Interviewer: The target is a putative tRNA (cytidine(34)-2'-O)-methyltransferase from Elusimicrobiota, possibly one domain of it: MNIVLINPEIPFNTGNIGRSCVATGTKLHLVGKLGFKIEDKEIRRSGLDYWVNLDYKTYKDFDGFLSSVENKESMFFFSTKGKKSFWDIKYPPDSYLIFGSESCGFPKEIYETYKEKLFTIPMTGPVRSLNLSTSAGVVLFEALRQQR

The starting antibody Fv, numbered sequentially along each chain, is: VH: DVQLQESGPSLVKPSQTLSLTCSVTGDSVTSGDWSWIRKFPGNRLEYMGFVFSDGITFYNPSLKSRISITRDTSKNQYYLDLNSVTTEDTATYYCANLLLTYWGQGTLVTVSA VL: DIVLTQSPATLSVTPGNSVSLSCRASQSIGSVLHWYQQKSHESPRLLIKYADELMSGIPSRFSGSGSGTDFTLSINSVETEDFGMYFCQQILTEHLTFGGGTKLEIK

Predicted structure:
Amino acid sequence: MNIVLINPEIPFNTGNIGRSCVATGTKLHLVGKLGFKIEDKEIRRSGLDYWVNLDYKTYKDFDGFLSSVENKESMFFFSTKGKKSFWDIKYPPDSYLIFGSESCGFPKEIYETYKEKLFTIPMTGPVRSLNLSTSAGVVLFEALRQQR
Amino acid sequence: DVQLQESGPSLVKPSQTLSLTCSVTGDSVTSGDWSWIRKFPGNRLEYMGFVFSDGITFYNPSLKSRISITRDTSKNQYYLDLNSVTTEDTATYYCANLLLTYWGQGTLVTVSA
Amino acid sequence: DIVLTQSPATLSVTPGNSVSLSCRASQSIGSVLHWYQQKSHESPRLLIKYADELMSGIPSRFSGSGSGTDFTLSINSVETEDFGMYFCQQILTEHLTFGGGTKLEIK
């Protein structure tokens, strides 16, 4: 299972997602400029020594990441702009769960190119979106539930 | 673009609760992450706390027993409540997004008997 | 708490000269440091994020450098519009903190 963050902006959101990745044996892909180094001990807050076990890779841009993906049908993009529910996804074993930035979501070309692979987390309450680390956790554990 | 506007009292008595409102336009209060900052006399800034889009809050530990940040989705507003104020809470209060790229214009609150 | 110490507290400069403002963190914060400008009667404005990334619309005479514990904001050829307060700020943790500020004033 793979989590992909495109242009993540908030270091402690990325840190929380990294924890989920270590806990589940998930590979983390970081696309774009982060402004911080993921290996910095101070980014791994108190009690987060498990970051030494994080399997992760960084990429300059989305095209660099895309060239590393063998099966592009295993990519799934999550956004409030998705019209299909994430509940409807059938996850292959090595799925890529792809999330945009906290403030801007995805670049426009991703929305246009991958609109048939764009999914949403349905919200029945008064909240329009979830925090990035919450969204990643929800989607990751549903994908893992299917792999049981 | 996102616009933020603080409103509330300019004068609060010691021991009372300071309550401020931030009106958000150009984004939904439940789609962004929002914060409160204050600037003391002498130009020192203090980050007070923030609320995520999903309602989870984080407060400055020095204020944790006194501060509350809440939202009203129907009015597209978020709020600061600071309990048991003293004259040391006199400051200009700002609302802003979490990344501090959008700021309100600030409102001066004086705590005086 | 991550304490940010700015120096000098006040910096007097003749327009046209260049200056450097210092921010020192009490522990390593990687590159997770932002710089803000606040002019009289205005709200703070983000100049530089992540130590060295100049925000859109900020003049190229502004630049940032540093990592770990020592950070610098540089202004080449100070203009009269640059006078005001400058703050550094870290967002490494949920307990965000600011430096004490540097006042840039005309000499």

Designer: All structures and binding effects here are computational predictions, not experimental measurements.

Interviewer: With H: and L: marking the antibody's heavy and light chains, and target residues unprefixed, is H:S28T+H:S53Y+L:L96F predicted to bind better than, worse than or the same as the start?

Designer: Worse. Originally, H:S53 in CDR-H2 hydrogen-bonds to the backbone of N131, while H:S28 grazes R128 and L:L96 grazes F12. The candidate has no reliable modelled placement. The new rings may crowd the interface, but no single substitution can be blamed.

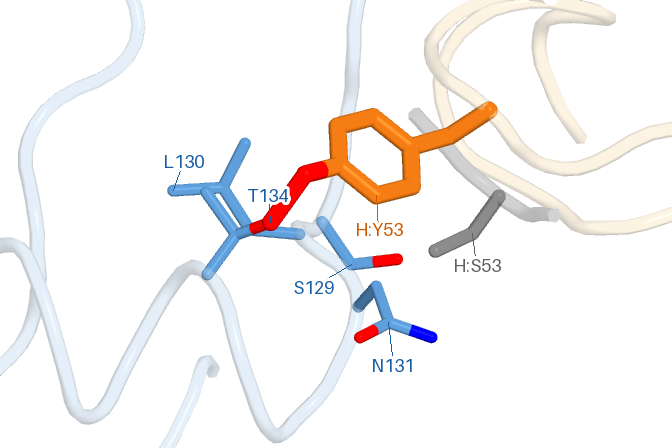
H:S53Y beside S129, L130, N131 and T134, with the old side chain gray, the new one orange and target residues blue. Throughout, dashed lines are the polar contacts of just the one model drawn; the text goes by what most predictions agree on, which may be fewer bonds.

Interviewer: True or false: L:L96G is predicted to make the antibody a weaker binder.

Designer: True, it becomes weaker in the prediction. The CDR-L3 leucine only brushes F12, yet with glycine there is no trustworthy complex. Removing the side chain and freeing the backbone may unsettle the loop.

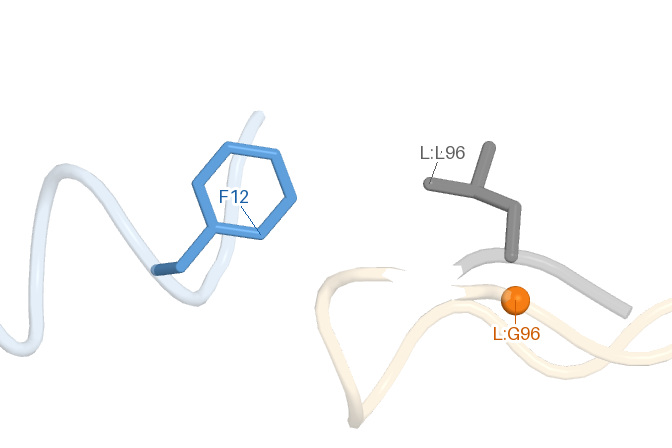
L:L96G shown with the target's F12.

Interviewer: Suppose H:S53V were introduced. What would happen to binding?

Designer: It is predicted to improve. Serine's hydrogen bond to the N131 backbone disappears, and valine rests against S129 and L130 in the same target loop. Covering that leucine with a compact nonpolar group seems worth more than the bond. This becomes the best design so far.

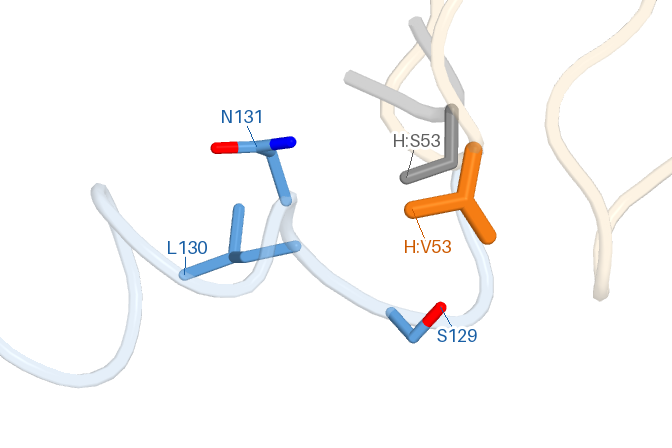
H:S53V next to the target's S129, L130 and N131.

Interviewer: Is L:V32Y+L:L92W+L:T93V better, worse or the same against that design?

Designer: Better, by prediction, and all three carry forward. In CDR-L1, L:V32 touched P11, while tyrosine reaches L34 and I38 too. In CDR-L3, L:L92 skimmed F12 and I43, whereas tryptophan lies against P11 and S46. L:V93 stays at the edge of F12, like the threonine, and nearby L:Y50 moves from G35 to L34. Aromatic rings stack well on proline, which may explain the gain, though the credit belongs to the set.

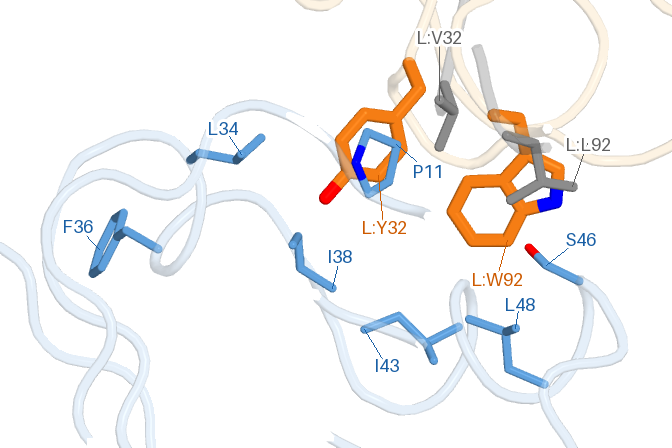
L:V32Y and L:L92W among the target's P11, L34, F36, I38, I43, S46 and L48.

Interviewer: True or false: H:F52L+L:Y50L weakens predicted binding.

Designer: True, and by a large margin. H:F52 lies against F12, and L:Y50 in CDR-L2 touches L34 and hydrogen-bonds to the E9 backbone. With both leucines, no dependable arrangement emerges. Leucine offers neither a flat ring nor a hydroxyl, so either loss could matter.

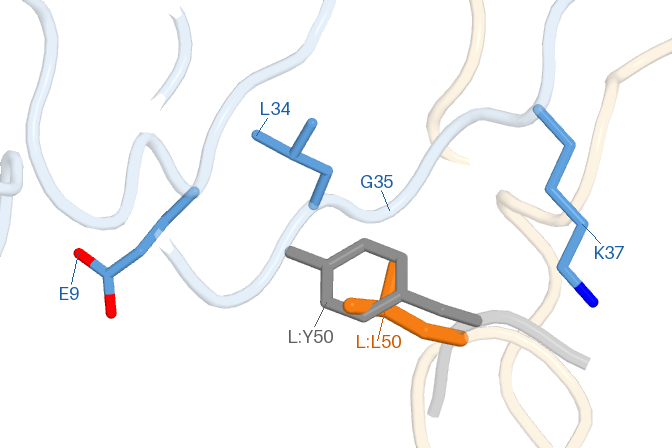
L:Y50L with the target's E9, L34, G35 and K37.

Interviewer: Suppose L:I91Y+L:V93N went in. What would happen?

Designer: Binding would probably weaken greatly. L:I91 sits against P11 and L:V93 just reaches F12, but the candidate cannot be placed with confidence. Tyrosine may be too bulky so close to P11, although the asparagine could also contribute.

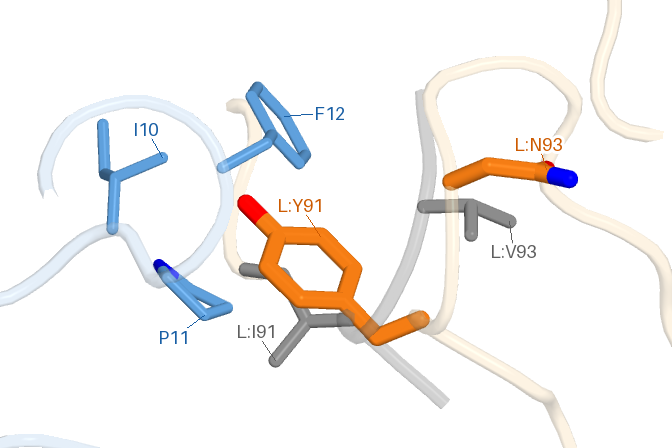
L:I91Y and L:V93N near the target's I10, P11 and F12.

Interviewer: How does H:V53I compare with the best design so far: better, worse or the same?

Designer: About the same in predicted binding, so valine stays. Isoleucine covers S129 and L130 as valine does, and its extra carbon apparently adds little. Across the interface, L:S31 and L:Y32 gain hydrogen bonds to the G35 backbone, while contacts with I38 and L34 and the salt bridge from L:D52 to K37 go.

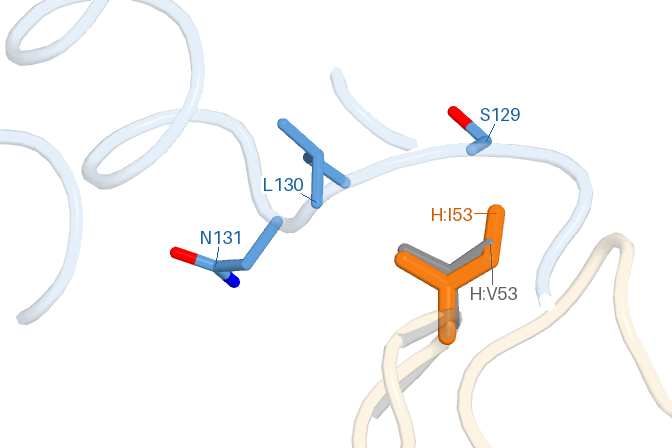
H:V53I alongside the target's S129, L130 and N131.

Interviewer: True or false: H:D54L makes a weaker binder in the model.

Designer: True, much weaker. The CDR-H2 aspartate nestles against L130 and N131 and hydrogen-bonds to the N131 backbone. Leucine is similar in shape but its side chain cannot make that bond, and the candidate finds no convincing fit. This spot seems to need a polar group, even though its neighbour favors a nonpolar one.

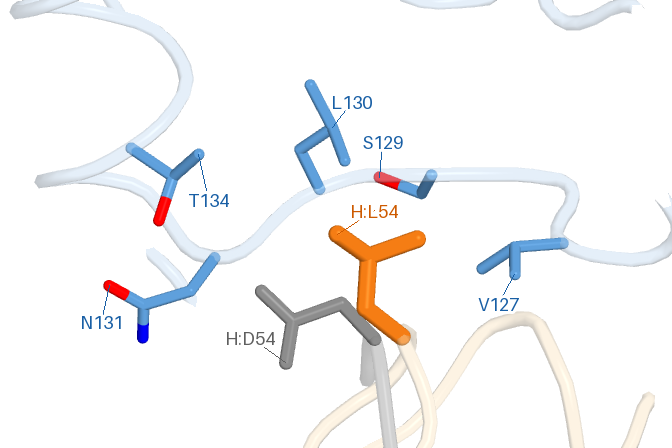
H:D54L laid onto the earlier design's pose, with the target's V127, S129, L130, N131 and T134.

Interviewer: Suppose we introduce L:Y50R+L:E53A+L:W92L. What happens to binding?

Designer: It is expected to weaken. Arginine gives up the tyrosine's E9 bond and L34 contact, and only skims K33 and G35. Alanine loses the glutamate's contact with K33 and salt bridge to K37. Leucine keeps P11 but loses S46. The light chain also gains contacts with G35, while dropping I38 and the L:D52 salt bridge. Making CDR-L2 more positive beside two target lysines is plausibly unfavorable, but these effects cannot be separated.

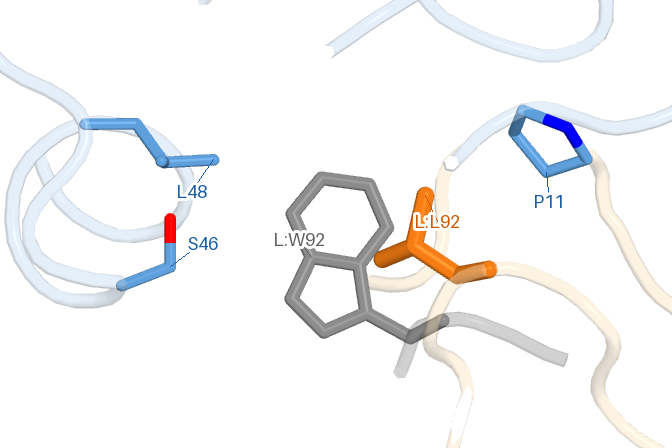
L:W92L with the target's P11, S46 and L48.

Interviewer: Is L:L96M better, worse or the same for binding?

Designer: Better, the prediction says, so methionine is kept. Like leucine, it makes only glancing contact with F12. Elsewhere L:S31 and L:Y32 settle against G35, while the I38 and L34 contacts and the L:D52 salt bridge are lost. Much the same shift appears with H:V53I without benefit, so the contacts do not explain this gain.

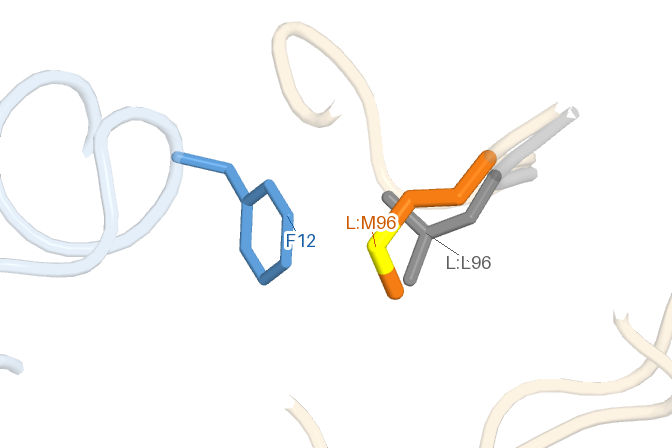
L:L96M beside the target's F12.

Interviewer: True or false: L:I91V lowers predicted affinity.

Designer: True, it falls sharply. Isoleucine now lightly touches E9, P11 and F12, whereas valine, one carbon shorter, reaches only F12. CDR-L1 gains hydrogen bonds to E42, E39 and the K37 backbone, but H:F50 and H:F52 lose F12, and H:L98 loses I10. The isoleucine may help seat both chains on this hydrophobic stretch, and the new polar contacts apparently cannot compensate.

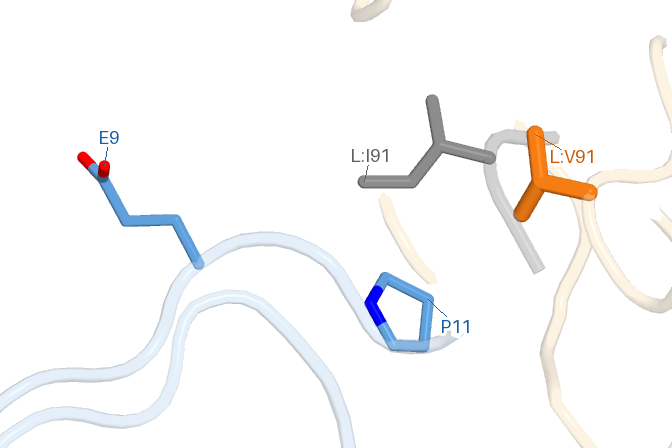
L:I91V with the target's E9 and P11.

Interviewer: Suppose L:Y50A were made. What would binding do?

Designer: It would probably drop a long way. Tyrosine hydrogen-bonds to the E9 backbone, while alanine merely grazes G35. This substitution isolates the position, and suggests that the ring's reach and its hydroxyl matter. That also fits the candidates carrying leucine or arginine here.

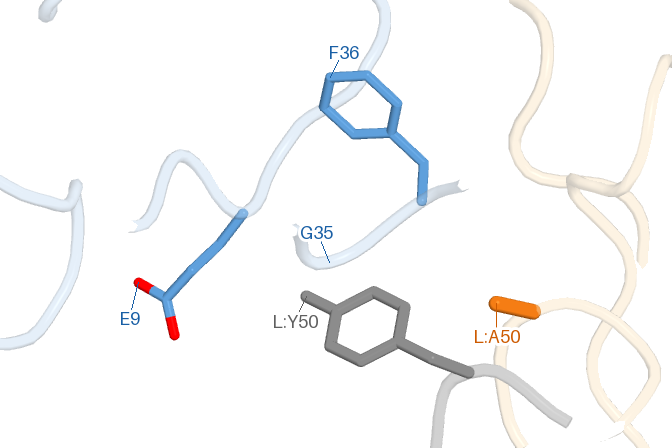
L:Y50A near the target's E9, G35 and F36.

Interviewer: Is L:E94I better than, worse than or level with the best design so far?

Designer: Far worse, as computed. Both glutamate and isoleucine lie against F12, and nearby L:W92 simply trades I43 for S46. These contacts do not account for so large a drop. A nonpolar side chain beside a phenylalanine is no guarantee of improvement.

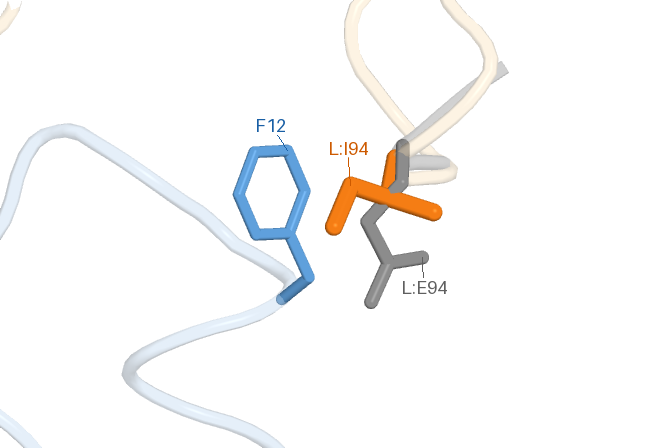
L:E94I against the target's F12.

Interviewer: True or false: H:T30S+L:S31L is a weaker binder in the prediction.

Designer: False, it is predicted to be stronger, and both substitutions are kept. In CDR-H1, threonine brushed R128 and S129, and serine brushes only R128. L:S31 touched G35 and shared a backbone hydrogen bond with it, while leucine instead leans on K37, perhaps along the lysine's hydrocarbon stem. L:Y32 and L:Y50 regain L34, and L:D52 again pairs with K37, though L:Y32 leaves G35 and F36 and L:W92 leaves I43. The larger contact changes surround the leucine, but neither substitution is tested alone.

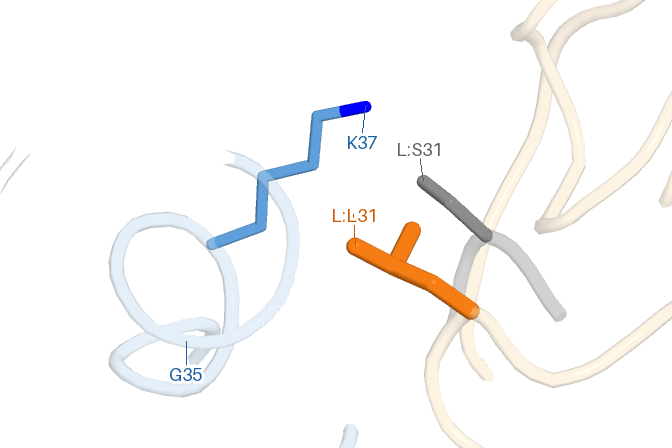
L:S31L with the target's G35 and K37.

Interviewer: Which design is best overall?

Designer: That last candidate, carrying H:T30S+H:S53V+L:S31L+L:V32Y+L:L92W+L:T93V+L:L96M. It has a confidently modelled interface and is predicted to bind far better than the start. Its sequence is: VH: DVQLQESGPSLVKPSQTLSLTCSVTGDSVSSGDWSWIRKFPGNRLEYMGFVFVDGITFYNPSLKSRISITRDTSKNQYYLDLNSVTTEDTATYYCANLLLTYWGQGTLVTVSA VL: DIVLTQSPATLSVTPGNSVSLSCRASQSIGLYLHWYQQKSHESPRLLIKYADELMSGIPSRFSGSGSGTDFTLSINSVETEDFGMYFCQQIWVEHMTFGGGTKLEIK

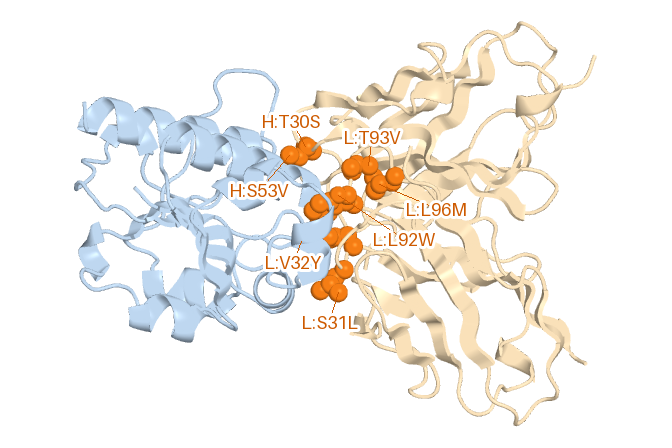
The whole final complex, with the target pale blue, the binder pale orange and side chains that differ from the start as orange spheres.

Interviewer: What does this target want from a binder?

Designer: The predictions favor a close, largely hydrophobic fit around E9 to F12. H:L98 and H:L99 cover I10, H:F50 and H:F52 meet F12, and L:I91 joins the rings of L:Y32 and L:W92 around P11. On one flank, they favor tyrosine at L:50 bonding to the E9 backbone, with nonpolar L:L31 and acidic L:D52 meeting K37 in the best design. On the other, they favor valine or isoleucine at H:53 against L130, and aspartate at H:54 bonding to the N131 backbone. Methionine is preferred at L:96 and glutamate at L:94, for reasons the contacts leave open.

They disfavor shortening L:I91, stripping the side chain from L:Y50 or L:96, and making H:D54 or L:E94 hydrophobic. Even a residue with only slight target contact can be costly to change.